User: The target is a bacterial DNA polymerase subunit beta.

Target sequence: MDKKIADREEIRRNIQNIQAKLRLLGVKSLALFGSASRNEAVSGSDIDFLVDFERPYTFDRYMDVKLLLEDLLLCDVDLVTPDAVRPELKDNVNKDLYRVA

Starting minibinder: MKLEEFEKKNGFKDENTQKFIKAVVSGKELIFEYFKLVKDKKIQRKIKRFLQKNRKKILKLLKQ

Predicted complex (target, then binder):
């Protein structure tokens, strides 16, 4: 009943507690974008992250980070790498970036 | 047994999923074109478990 819409600062604080794990999984940087970065996320929404990995970008690292964040935040997470952002959407994503790691 | 047959036994029947698994186990970088093959989150989680459980066998089957 008391499930709250995630505040981007609360998300950042929770992620800072696992920074060492994210670094070990190869994360160079992690930022919110989309509705969560604007504090507009609703219950049931995915939380969108832009993630940059140390090379090589592997499926194992991607899934390890995705599952770690979903367990931490108790909601679905959509991880996007910079090469997956369509050129026409880059400005919209960049406007919304809120760095969390 | 071939890798594709082992994948089928583990529930990975479609050609796109098999192509994705082959790219992943061959050490290719994760790129957007490979994610186009498998967008379903549930299938991605199944692939993760499959690779975790069976890494040695999969690598052996690749070398045949």

Reply: Every structure and binding verdict here comes from computation, not experiment.

User: Does K48Y weaken or strengthen binding to the target?

Reply: It is predicted to strengthen it. In binder helix 4, K48 forms salt bridges with the target's D60 and D64 and touches M63. Tyrosine gives up those charge pairs but lies against the target's F59, M63 and L67 and hydrogen-bonds to D64, while binder Q44 loses touch with M63. A ring probably suits this greasy patch better. This becomes the working design.

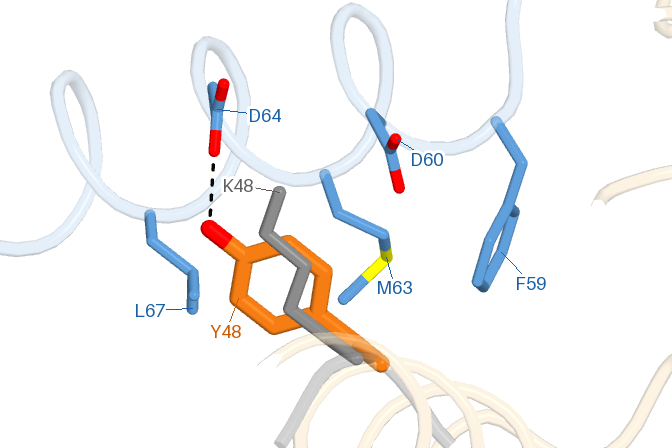
K48Y beside target F59, D60, M63, D64 and L67, with the old side chain gray, the new one orange and target residues blue. Each close-up shows one of several predicted models, with close polar atoms joined by dashes; the text counts only contacts that most of the models share.

User: Does Q44L reduce the binder's affinity?

Reply: No, predicted affinity increases. One turn from Y48, glutamine touches only the target's F59, whereas leucine reaches M63 too. The added nonpolar contact seems to outweigh a lost salt bridge between binder K41 and target D46. The working design takes L44.

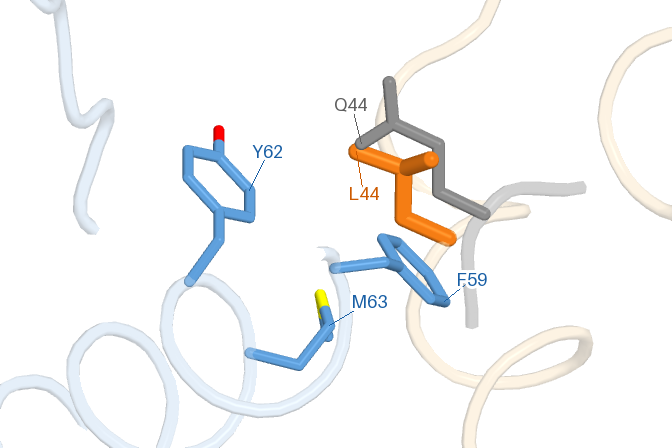
Q44L with target F59, Y62 and M63.

User: Is F20L with E29Q favourable or unfavourable?

Reply: Unfavourable, in the model. F20, in binder helix 2, rests on the target's F59, and leucine keeps no steady contact. The binder's loop residue E29 pairs with target R55 and lies against Y57, while uncharged glutamine only grazes that loop. Either loss could be responsible, and neither edit is kept.

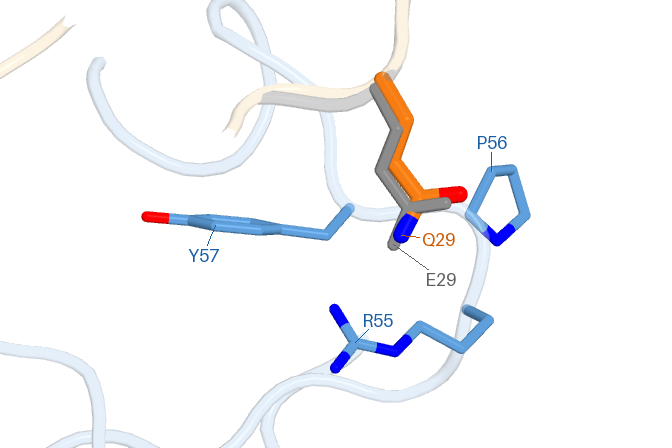
E29Q with target R55, P56 and Y57.

User: If the binder carried F32P, would binding get stronger?

Reply: No, it is expected to stay about the same. In binder helix 3, either side chain meets the target's A84, so the large aromatic ring appears dispensable. The working design is unchanged.

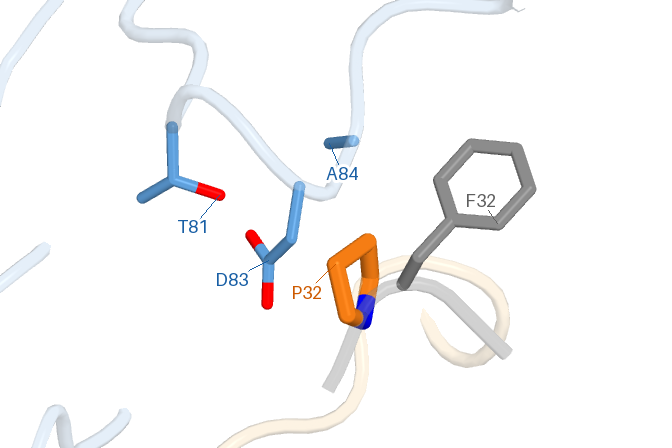
F32P with target T81, D83 and A84.

User: Does Y48S make the binder bind better?

Reply: No, the prediction is much worse binding. Serine still touches the target's F59 and M63 but loses L67 and the hydrogen bond to D64. It is probably too small to cover the patch, so Y48 stays.

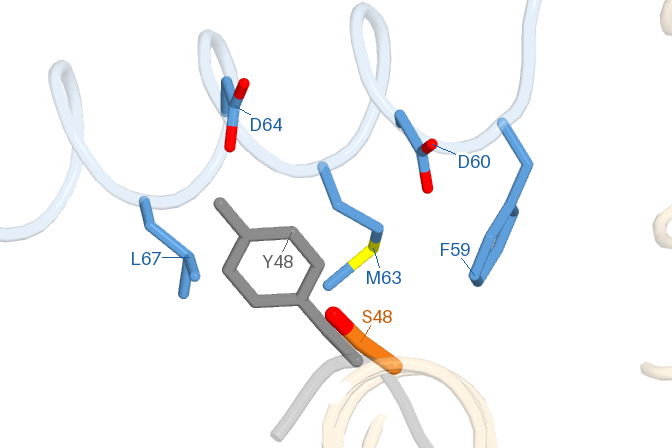
Y48S with target F59, D60, M63, D64 and L67.

User: Do L30F and Y48R together weaken or strengthen binding?

Reply: They weaken predicted binding sharply. The binder's loop residue L30 makes a backbone hydrogen bond with target Y57 and nestles against Y57, T58, F59 and Y62. This mutant adds bulk there and swaps the helix 4 ring for a charge. It has no reliable placement on the target, so the contacts cannot apportion blame. Both edits are dropped.

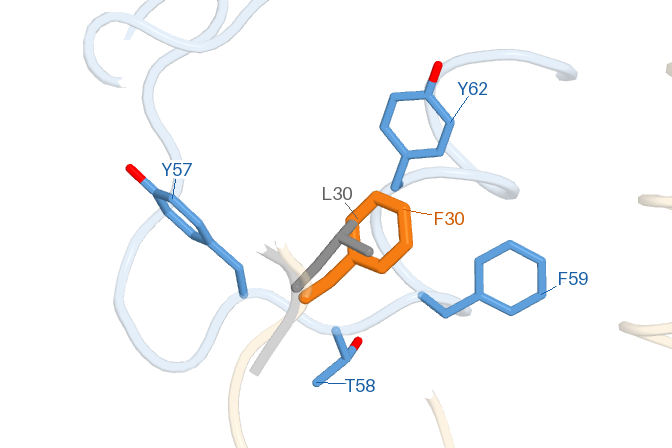
L30F with target Y57, T58, F59 and Y62.

User: Does E29F reduce affinity?

Reply: Yes, computed affinity decreases. The salt bridge to the target's R55 and the contact with Y57 disappear, the binder shifts, and phenylalanine merely brushes F59. This loop position seems to prefer an acid, which also fits the mutant containing E29Q. E29 stays.

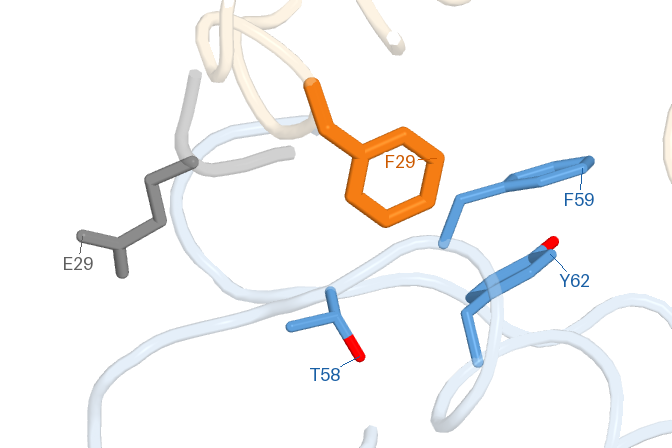
E29F with target T58, F59 and Y62, the old binder laid onto the new pose.

User: Is L30I with Y48A favourable or unfavourable?

Reply: Strongly unfavourable, by prediction, with no trustworthy pose. Isoleucine branches close to the backbone that bonds to target Y57, and alanine removes the ring covering F59, M63 and L67. Given the serine result, losing the ring may suffice, so this says little about isoleucine. Neither is adopted.

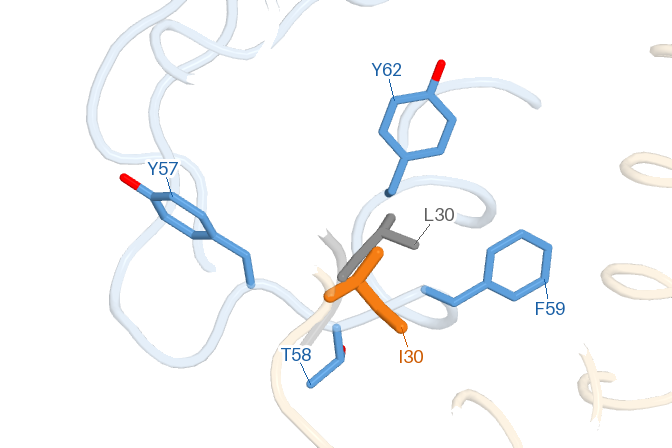
L30I with target Y57, T58, F59 and Y62.

User: Would Y48T make binding stronger?

Reply: No, modelled binding weakens greatly, and the binder finds no convincing position. Like serine, threonine offers a hydroxyl on a short side chain, which presumably cannot replace the ring's spread across the target's F59, M63 and L67. It is rejected.

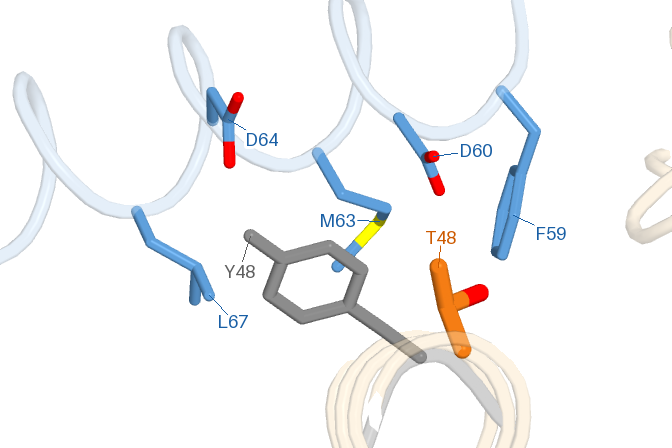
Y48T with target F59, D60, M63, D64 and L67, the mutant laid onto the working design's pose.

User: Does R55H in the binder improve binding?

Reply: No, binding is predicted to fall steeply, leaving the pose uncertain. The binder's R55, in helix 4, forms a salt bridge with target D60. Histidine is shorter and mostly uncharged, so it likely cannot sustain that pairing. Arginine stays.

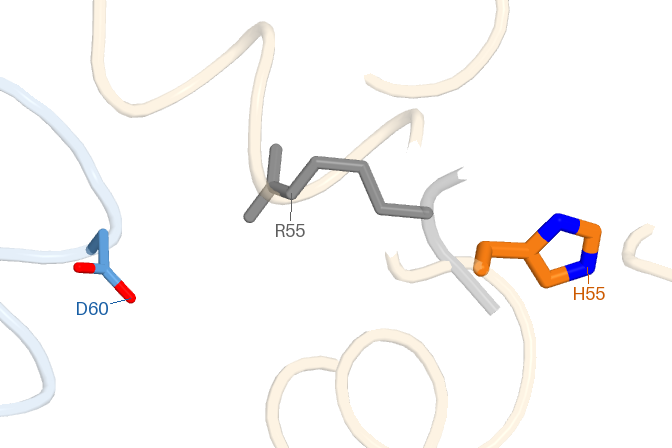
Binder R55H with target D60.

User: Does Y48R alone weaken or strengthen binding?

Reply: It is predicted to weaken it greatly, with no dependable pose. Arginine might be expected to pair with the target's D60 and D64 as the original lysine does, and the contacts don't explain why it fares so poorly. This edit could account for the earlier L30F and Y48R result by itself. It is discarded.

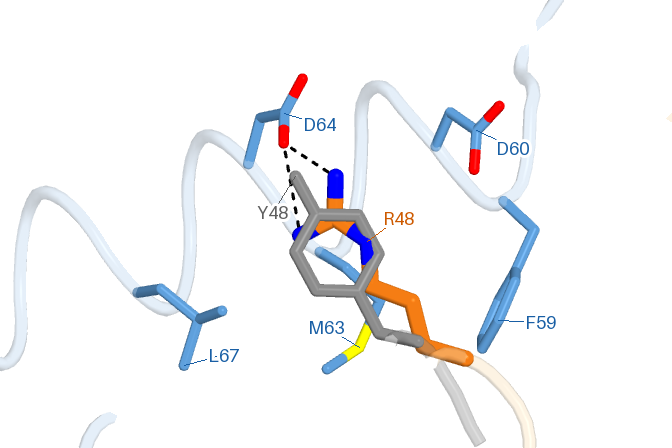
Y48R with target F59, D60, M63, D64 and L67.

User: Do F32P and Y48F together reduce affinity?

Reply: No, affinity is expected to increase. F48 loses the hydrogen bond to the target's D64 but keeps F59, M63 and L67 and also touches D60. P32 meets target D83 as well as A84, and binder E29 gains a hydrogen bond to the backbone of target Y57. F32P alone looks neutral, which points toward Y48F, though the edits may cooperate. The hydroxyl, at least, appears unnecessary. Both join the working design.

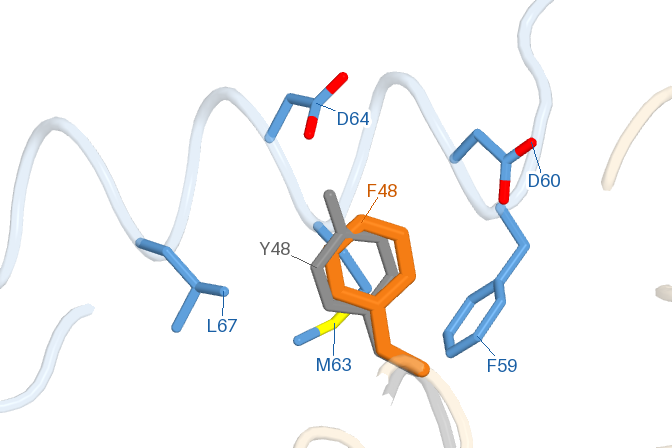
Y48F with target F59, D60, M63, D64 and L67.

User: Is K28Y with I47F favourable or unfavourable?

Reply: The prediction is very unfavourable, with no credible docking. The binder's loop residue K28 only skims target Y57 and T58, while I47, in helix 4, sits against F59. A larger ring at 47 might crowd that contact, but neither edit is isolated. Both are left out.

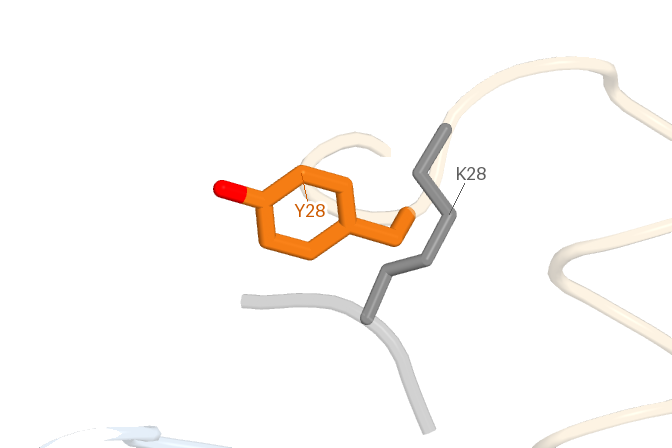
K28Y, with the mutant laid onto the working design's pose and no target residue near enough to draw.

User: If the binder carried P32K and F35K, would binding get stronger?

Reply: No, it is computed to be far weaker, without a settled pose. In binder helix 3, P32 touches the target's D83 and A84, and F35 leans on Y62. Lysines put charge into largely nonpolar contacts, a plausible cost, though their shares are unknown. Neither is kept.

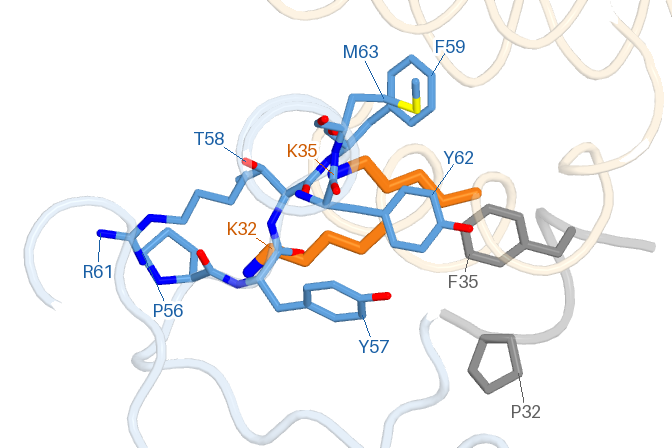
P32K and F35K near target Y57, F59, Y62 and M63, the mutant laid onto the working design's pose.

User: Does K41E make the binder bind better?

Reply: No, predicted binding is much worse and no pose is reliable. In the working design, K41 in helix 4 now pairs with the target's D78. Glutamate would bring negative charge toward D78 and nearby D46, so repulsion is a likely cause. K41 stays.

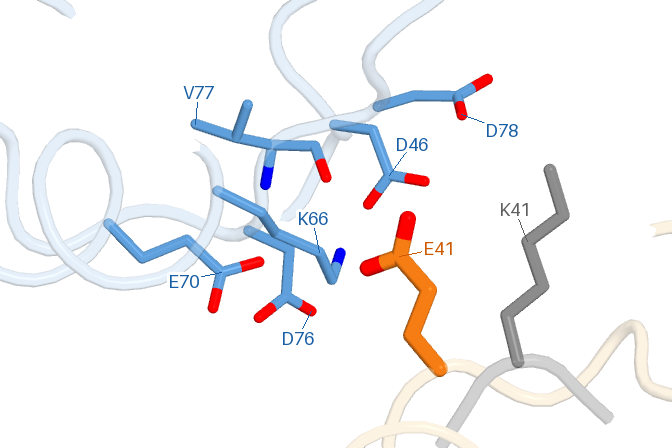
K41E near target D46, E70, D76 and D78, the mutant laid onto the working design's pose.

User: Do L30M and F35L weaken or strengthen binding?

Reply: They strengthen it, in the model. Binder M30 retains the backbone hydrogen bond to target Y57 and the contacts with Y57, T58 and F59, but leaves Y62, which binder L35 touches as F35 does. Binder E29 loses its contacts with Y57 and its close packing with target R55, though that salt bridge remains. The contacts don't explain the gain, and neither edit can be credited alone. Both enter the working design.

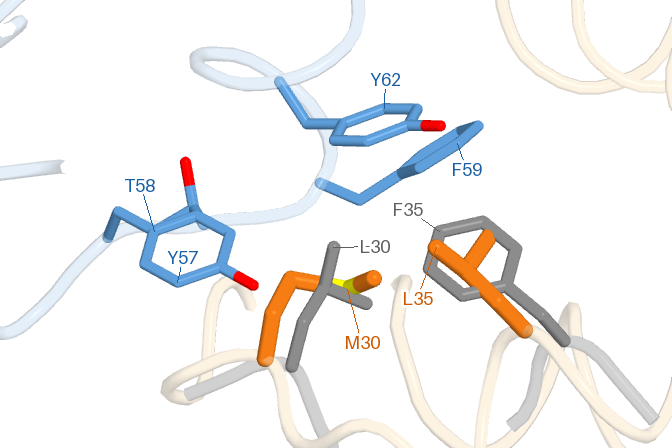
L30M and F35L with target Y57, T58, F59 and Y62.

User: Does L51V reduce affinity?

Reply: Yes, predicted affinity drops. L51, in binder helix 4, presses on the target's F59, while valine, apparently too short, makes no lasting contact. Leucine stays.

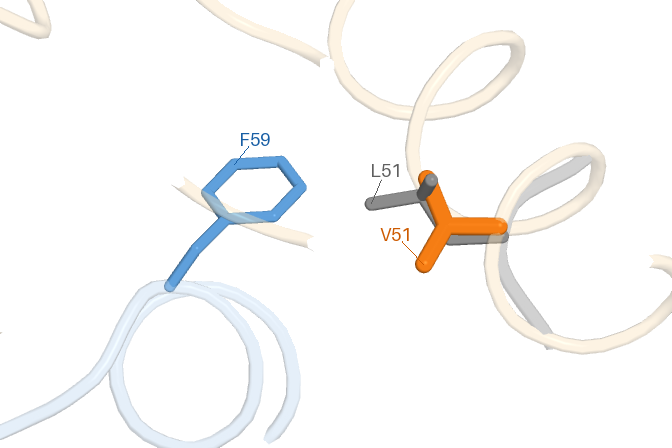
L51V with target F59.

User: Which design is best overall, and what does this target want?

Reply: The best carries L30M, F32P, F35L, Q44L and K48F. Its modelled interface is confident, and it is predicted to bind far better than the start.

Final sequence: MKLEEFEKKNGFKDENTQKFIKAVVSGKEMIPEYLKLVKDKKILRKIFRFLQKNRKKILKLLKQ

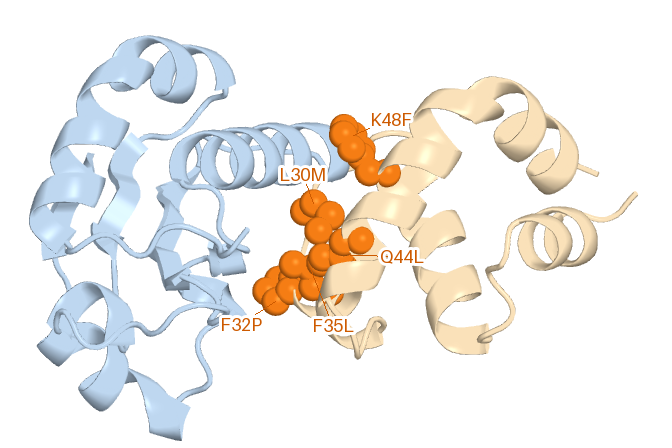
The final complex, with the target pale blue, the binder pale orange and side chains that differ from the start as orange spheres.

The predictions favor a nonpolar enclosure around the target's F59, built from binder F20, V24, M30, L44, I47, F48 and L51. Position 48 does best with an aromatic ring extending over target M63 and L67, and 44 with leucine rather than glutamine. Binder M30 holds the backbone of target Y57, L35 covers Y62, and position 32 accepts proline or phenylalanine beside A84.

Around that core, they favor complementary charges: binder E29 for target R55, binder R55 for target D60, and lysine over glutamate at 41. Binder R45 also pairs with target E70, though no mutant tests it. They disfavor small residues or arginine at 48, valine at 51, and removing or reversing the charges at 29, 41 and 55. Paired lysines at 32 and 35, or paired aromatics at 28 and 47, also look best avoided.